Biochemist: The target is a DUF5348 domain-containing protein from Thermoproteaceae.

Target sequence: MRIKLIRAEGGWGYYALPSSPDNPYRPIEVVVRAGDRLYRLETWAYYEDGAWAIALPLNAEEVELIYLR

Starting binder: QSIEEIKRNVSDYLDRLDRALGEEAETTTVTFTIDGEEKTRTLREALEIVREELERMEGSEESIGSFFRLFPQFLTAAQQLLRERERRQQ

Computed backbone of the complex, before any changes:
């Protein structure tokens, strides 16, 4: 599933999720692919401007969401 | 989710992180952006800044978003320190 960048700041990109996560406002594990690189990290999902978002340490316009738990 | 629940969840996480970071937080630094200005602080100082910003957080989407754009900057640095420490202990 592909998710799109909605904001970038300070080397961080904020990406819109397609739906509410199971554990909003708690630590979640995320795996995304940007190009040929995979990123696995712990982040937080938050709600802003009509969408759920996650913060990632990258700013590609679009990434593939592989896993979110 | 209410603003009170969000603040409690973050606060609980920060307390666990604070206990895990230990003395190395006094000498490890992080550079982060807040209110459009870049700052460099120790992880200990950054944790206190995050706590202060959490206390100021209100129930508006804008206030919550502002906090959660700051928070990952601190988390990444703190998690990096913890991973490096675990590697040294193996």
């Amino acid at each position: 599933m592909r998710i799109k960048l909605i904001r970038a700041e300070g080397g961080w990109g904020y990406y819109a999720l397609p739906s509410s996560p199971d554990n909003p406002y708690r630590p979640i594990e995320v795996v995304v692919r940007a190009g040929d690189r995979l990123y696995r990290l712990e982040t937080w999902a938050y709600y802003e401007d009509g969408a759920w978002a996650i913060a990632l340490p990258l700013n590609a316009e679009e990434v593939e969401l592989i896993y979110l738990r | 989710q209410s603003i009170e629940e969000i603040k409690r969840n973050v606060s609980d996480y920060l307390d666990r992180l604070d206990r895990a970071l230990g003395e190395e937080a006094e000498t490890t630094t992080v550079t982060f952006t807040i209110d459009g200005e870049e700052k460099t602080r120790t992880l200990r100082e950054a944790l206190e800044i995050v706590r202060e910003e959490l206390e100021r957080m209100e129930g508006s989407e804008e206030s919550i978003g502002s906090f959660f754009r700051l928070f990952p900057q601190f988390l990444t640095a703190a998690q990096q320190l913890l991973r490096e420490r675990e590697r040294r202990q193996q």

Structural biologist: All structures and binding effects here are computed, and would need experiments to confirm them.

Biochemist: What does F to M at position 68 of the binder do?

Structural biologist: Predicted binding is greatly reduced. F68, in helix 4, nestles among the target's Y25, W44 and Y46, whereas the methionine design has no reliable bound arrangement. A flexible chain probably substitutes poorly for a flat ring among these aromatics.

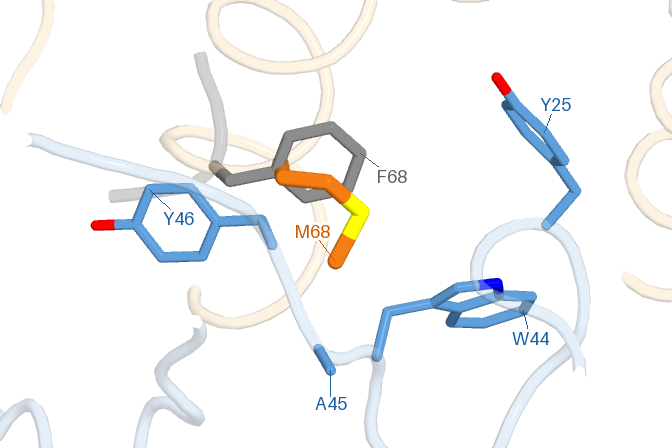
F to M at position 68, with the old side chain gray, the new one orange, and target Y25, W44, A45 and Y46 blue. In every panel, a dashed line is a polar contact in that particular model; some don't hold up in repeat predictions, and the text doesn't count them.

Biochemist: How about E to D at position 61 with F to N at position 68?

Structural biologist: That is predicted to destabilize the complex severely, leaving its geometry uncertain. E61, also in helix 4, touches target Y47 and hydrogen-bonds to the backbone of D49. Aspartate has less reach, and asparagine removes the ring at 68; either could be responsible.

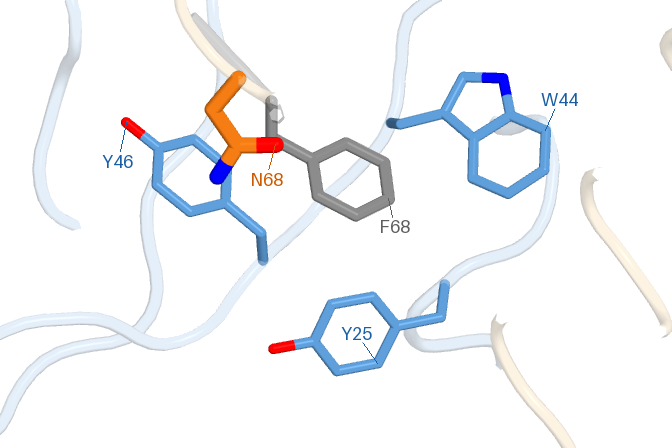
F to N at position 68, overlaid on the baseline pose near target Y25, W44 and Y46.

Biochemist: And Y to V at position 13 with T to Y at position 76?

Structural biologist: Predicted binding is greatly improved, and this becomes the baseline. In helix 1, valine keeps contact with target W44 but gives up P27 and a hydrogen bond to E42. In helix 4, threonine touches only target W12, while tyrosine also reaches L41 and P57. Covering that nonpolar patch plausibly helps, though the edits come together, and the binder's G36 backbone also gains a hydrogen bond to target E9.

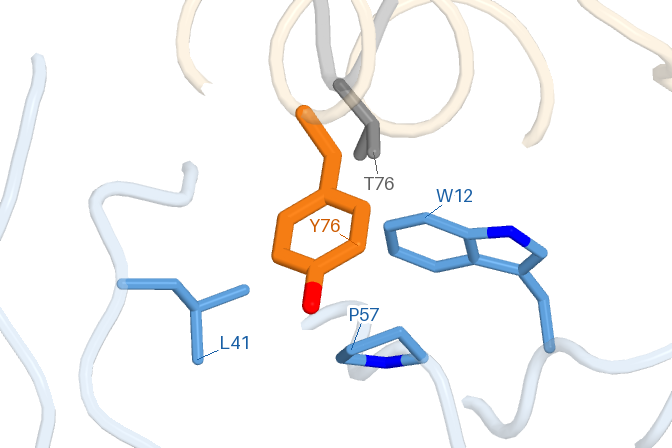
T to Y at position 76, with target W12, L41 and P57.

Biochemist: What about N to W at position 9 with P to Q at position 72?

Structural biologist: Predicted binding is sharply reduced, with no dependable placement. In the baseline, N9 of helix 1 hydrogen-bonds to target Y25's backbone and touches R26 and W44, while P72 of helix 4 rests against W12 and A55. This design cannot tell us which replacement matters.

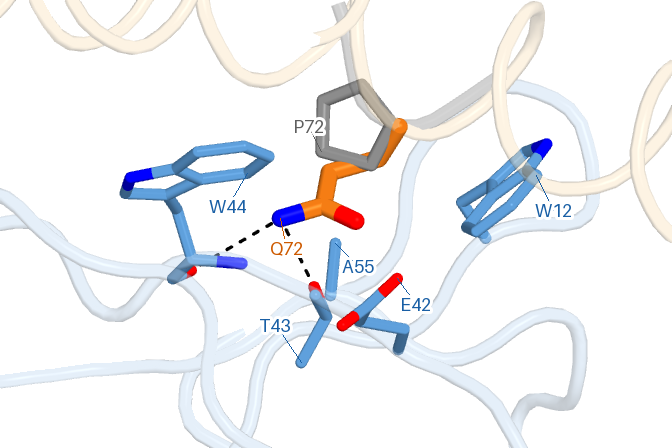
P to Q at position 72, with target W12, E42, T43, W44 and A55.

Biochemist: Suppose P to Q at position 72 comes with F to L at position 71.

Structural biologist: Predicted binding is reduced. Leucine, in helix 4, keeps phenylalanine's contact with target W44. Glutamine stays by A55 and hydrogen-bonds to the backbones of W44 and A53, but leaves W12. The binder shifts, gaining contacts with target Y46 and losing some with R26, W44 and Y47. The new bonds may not repay the displaced packing.

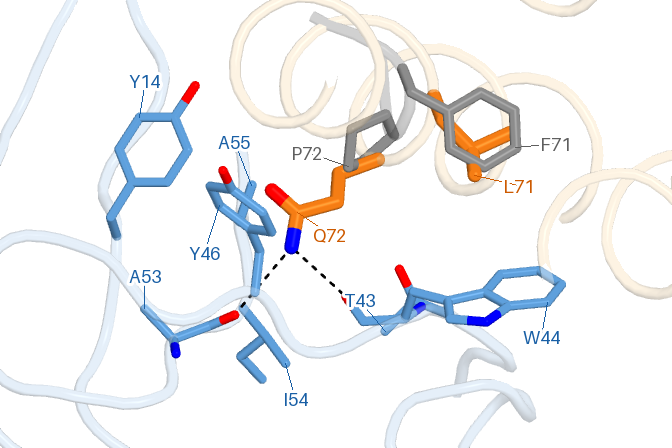
P to Q at position 72 and F to L at position 71, near target W44, Y46, A53 and A55.

Biochemist: And V to Y at position 13 with P to Q at position 72?

Structural biologist: The pair is predicted to destabilize the complex. Tyrosine recovers its hydrogen bond to target E42, and glutamine bonds to the backbones of W44, A53 and A55. Yet position 72 again leaves W12, and the binder's I64 and F68 lose target Y25. Added hydrogen bonds are no guarantee of a better fit.

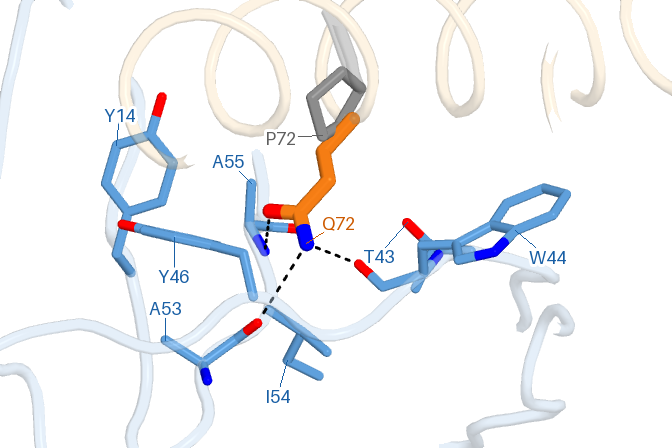
P to Q at position 72, near target W44, Y46, A53, I54 and A55.

Biochemist: What happens with N to W at position 9 and L to S at position 75?

Structural biologist: Predicted binding is improved, so both edits enter the baseline. Tryptophan trades the backbone hydrogen bond and W44 contact for a place against target R26 and P27, surfaces that suit a broad ring. Serine, in helix 4, only grazes target E42, where leucine lay against it, and the binder's R16 gains a salt bridge to E42. Less grease beside that charge may help, but neither edit is isolated.

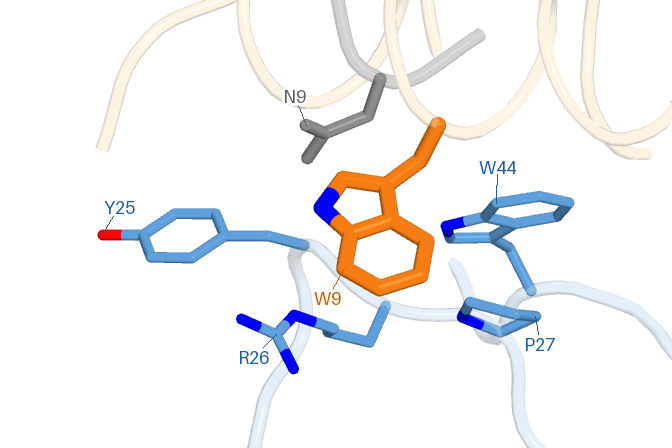
N to W at position 9, with target Y25, R26, P27 and W44.

Biochemist: How do E to V at position 5 and Q to S at position 73 fare?

Structural biologist: Predicted binding is heavily reduced, and no convincing complex emerges. E5 in helix 1 leans on target Y25, and Q73 in helix 4 on W12. Long polar side chains can lie along aromatic rings, and these shorter replacements may fall short.

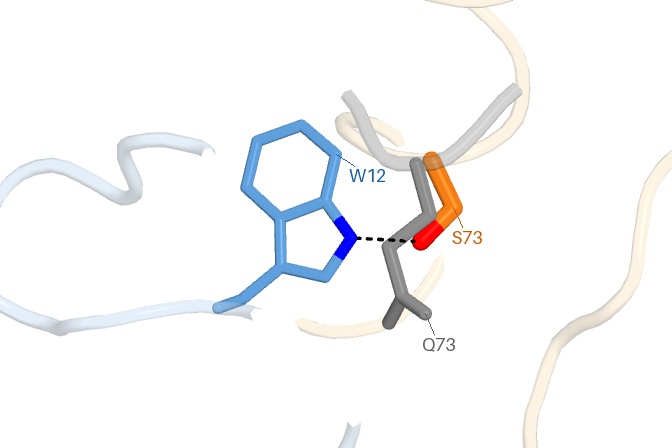
Q to S at position 73, beside target W12.

Biochemist: What of R to Y at position 69 with R to M at position 83?

Structural biologist: They are predicted to destabilize the complex greatly, with no trustworthy pose. R69, in helix 4, touches target Y14 and Y46 and forms a salt bridge with E48. Both arginines sit near like charges, R69 by target R7 and R83 by R40, but any relief from removing them may be outweighed by losing that bridge.

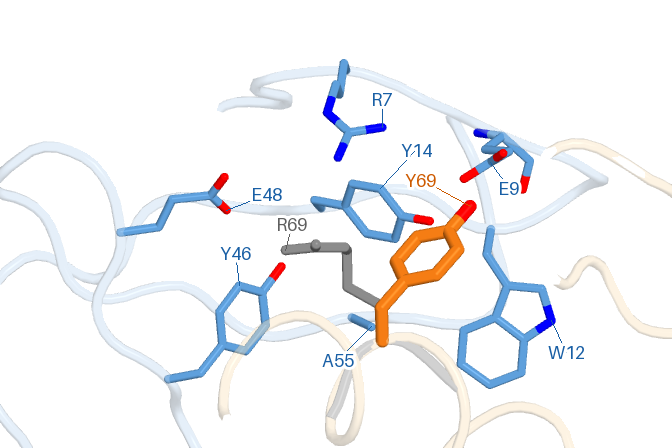
R to Y at position 69, overlaid on the baseline pose near target R7, Y14, Y46 and E48.

Biochemist: And Q to V at position 73 with Y to G at position 76?

Structural biologist: Predicted binding is far reduced, and the binder's placement is unresolved. Both original residues touch target W12, and Y76 also covers L41 and P57. Glycine offers that patch no side chain and tends to loosen helices, though valine may share the blame.

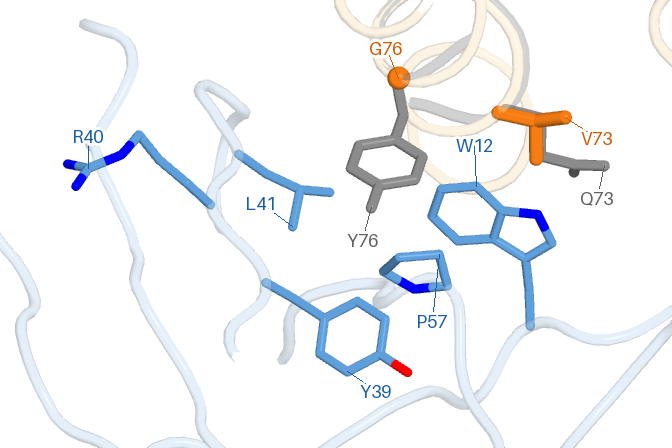
Y to G at position 76 and Q to V at position 73, overlaid on the baseline pose near target W12, L41 and P57.

Biochemist: What about R to K at position 16 with E to L at position 61?

Structural biologist: Predicted binding is strongly reduced. Lysine, in helix 1, keeps the positive charge but holds no lasting target contact, so the salt bridge to E42 disappears. Leucine touches target Y47 as glutamate does, but its side chain cannot hydrogen-bond. The contacts do not fully explain so large a drop.

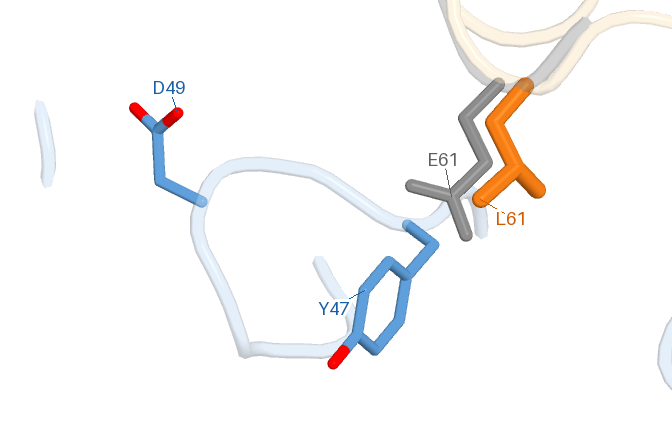
E to L at position 61, with target Y47 and D49.

Biochemist: What does P to Q at position 72 do alone?

Structural biologist: It is predicted to destabilize the complex greatly, leaving no reliable docking. Proline's compact ring sits against target W12, apparently a poor place for a longer, polar chain. Glutamine may therefore also account for the earlier losses in designs containing it.

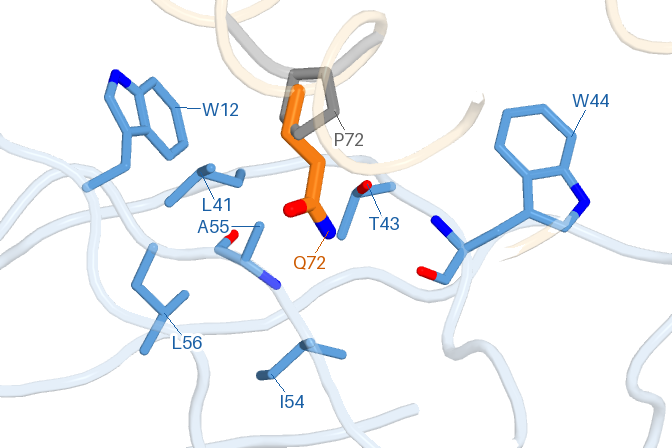
P to Q at position 72, overlaid on the baseline pose near target W12, W44 and A55.

Biochemist: And Q to F at position 73?

Structural biologist: Predicted binding is again greatly reduced, with the bound geometry in doubt. Glutamine lies against target W12, and an aromatic neighbor does not automatically call for another ring. With serine and valine also in weaker designs, glutamine's slender, flexible shape may be what fits.

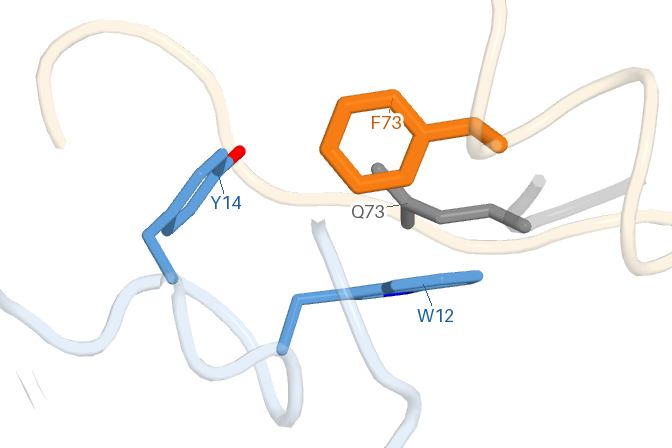
Q to F at position 73, with target W12 and Y14.

Biochemist: How does F to L at position 71 do alone?

Structural biologist: Predicted binding is improved, giving a new baseline. Both residues touch target W44, but the smaller leucine may let the helices settle differently. The binder's V13 gains target P27, and E61 regains its bond to D49's backbone. Meanwhile W9 loses P27, V10 loses W44, and the R16 salt bridge to target E42 goes, so that bridge seems dispensable.

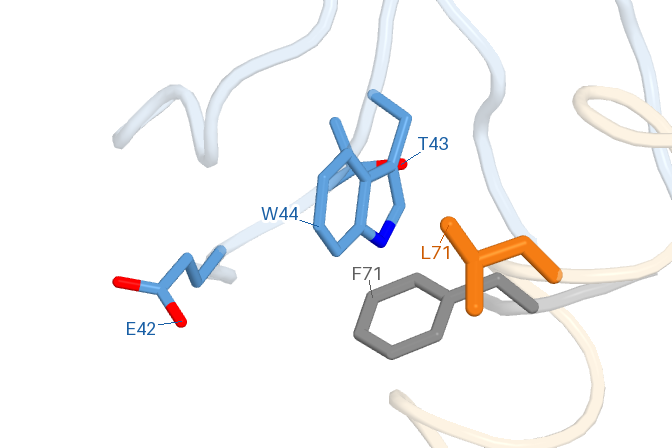
F to L at position 71, with target E42, T43 and W44.

Biochemist: Suppose we take L to F at position 71 with P to H at position 72.

Structural biologist: Predicted binding is steeply reduced, and no credible pose results. This undoes the leucine edit and puts a larger, polar ring where proline fits among target W12, W44 and A55. Since F71 is present in earlier well-docked designs, histidine is the likelier cause.

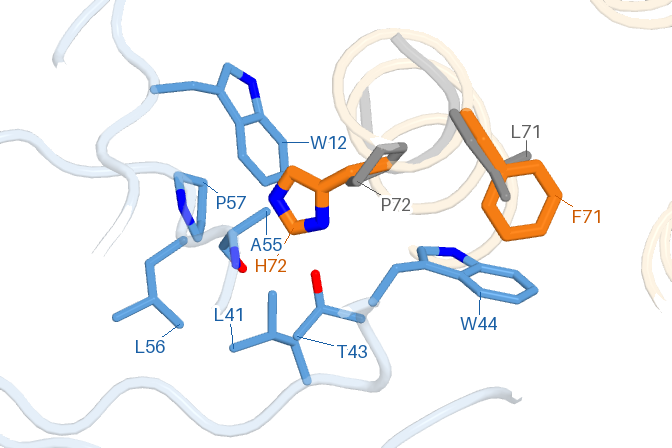
P to H at position 72 and L to F at position 71, overlaid on the baseline pose near target W12, W44 and A55.

Biochemist: And I to L at position 64 with R to Y at position 69?

Structural biologist: The edits are predicted to destabilize the complex considerably. Leucine, in helix 4, preserves isoleucine's contact with target Y25. Tyrosine keeps target R7 and Y14 and adds hydrogen bonds to E9, but loses Y46 and the E48 salt bridge. Both designs with Y69 suggest that arginine matters, though neither isolates it.

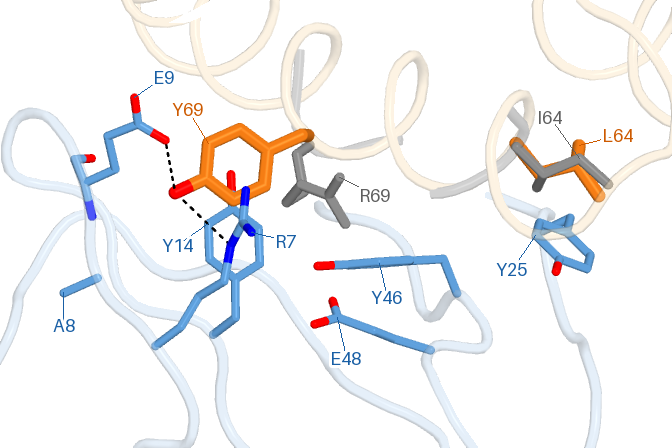
R to Y at position 69 and I to L at position 64, near target R7, E9, Y14, Y25, Y46 and E48.

Biochemist: What about Q to Y at position 1?

Structural biologist: Predicted binding is essentially unchanged, and the baseline stays. This terminal loop residue swaps target Y25 for P24, while the binder's R69 gains a hydrogen bond to Y46. A mobile chain end may simply exchange comparable contacts.

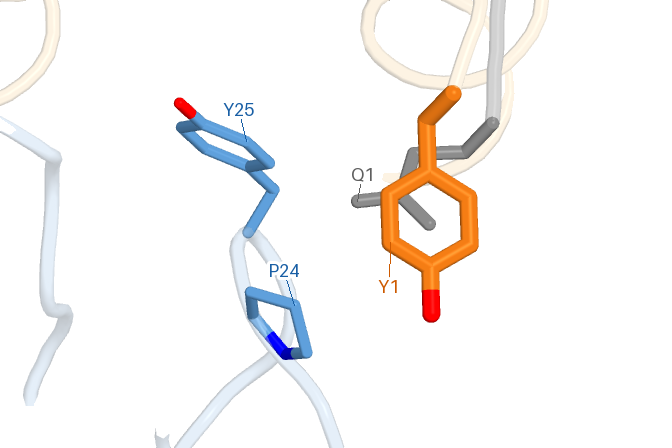
Q to Y at position 1, with target P24 and Y25.

Biochemist: Which design is best overall?

Structural biologist: The one carrying N to W at position 9, Y to V at position 13, F to L at position 71, L to S at position 75 and T to Y at position 76. Its modelled interface is confident, and predicted binding is greatly improved over the start.

Final binder: QSIEEIKRWVSDVLDRLDRALGEEAETTTVTFTIDGEEKTRTLREALEIVREELERMEGSEESIGSFFRLLPQFSYAAQQLLRERERRQQ

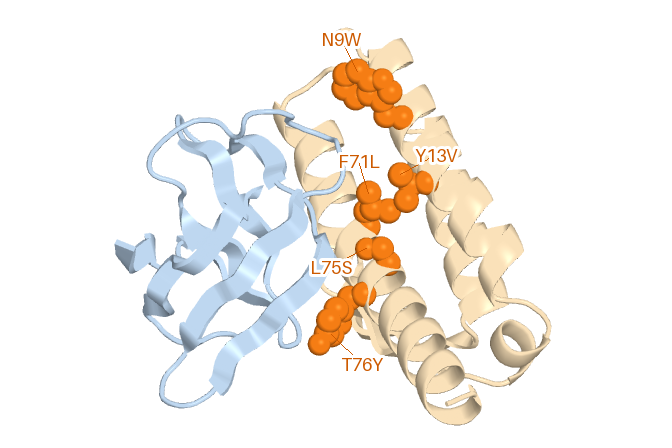
The final complex, with the target pale blue, the binder pale orange, and side chains that differ from the start as orange spheres.

Biochemist: So what does this target want from a binder?

Structural biologist: The predictions favor close-fitting cover for its aromatic residues, chiefly from helix 4. Single edits support an aromatic F68 among target Y25, W44 and Y46, a compact P72 and slender Q73 against W12, and leucine at 71 beside W44.

Paired edits point less firmly to a large ring at 76 over target W12, L41 and P57, tryptophan at 9 by Y25 and R26, valine at 13 by P27 and W44, and a small serine at 75, which ends up hydrogen-bonded to W44. They also favor keeping R69 for target E48, and E61 for Y47 and the D49 backbone.

The predictions argue against removing the rings at 68 or 76, enlarging 72, reshaping 73, or trading snug packing and the E48 salt bridge for extra hydrogen bonds.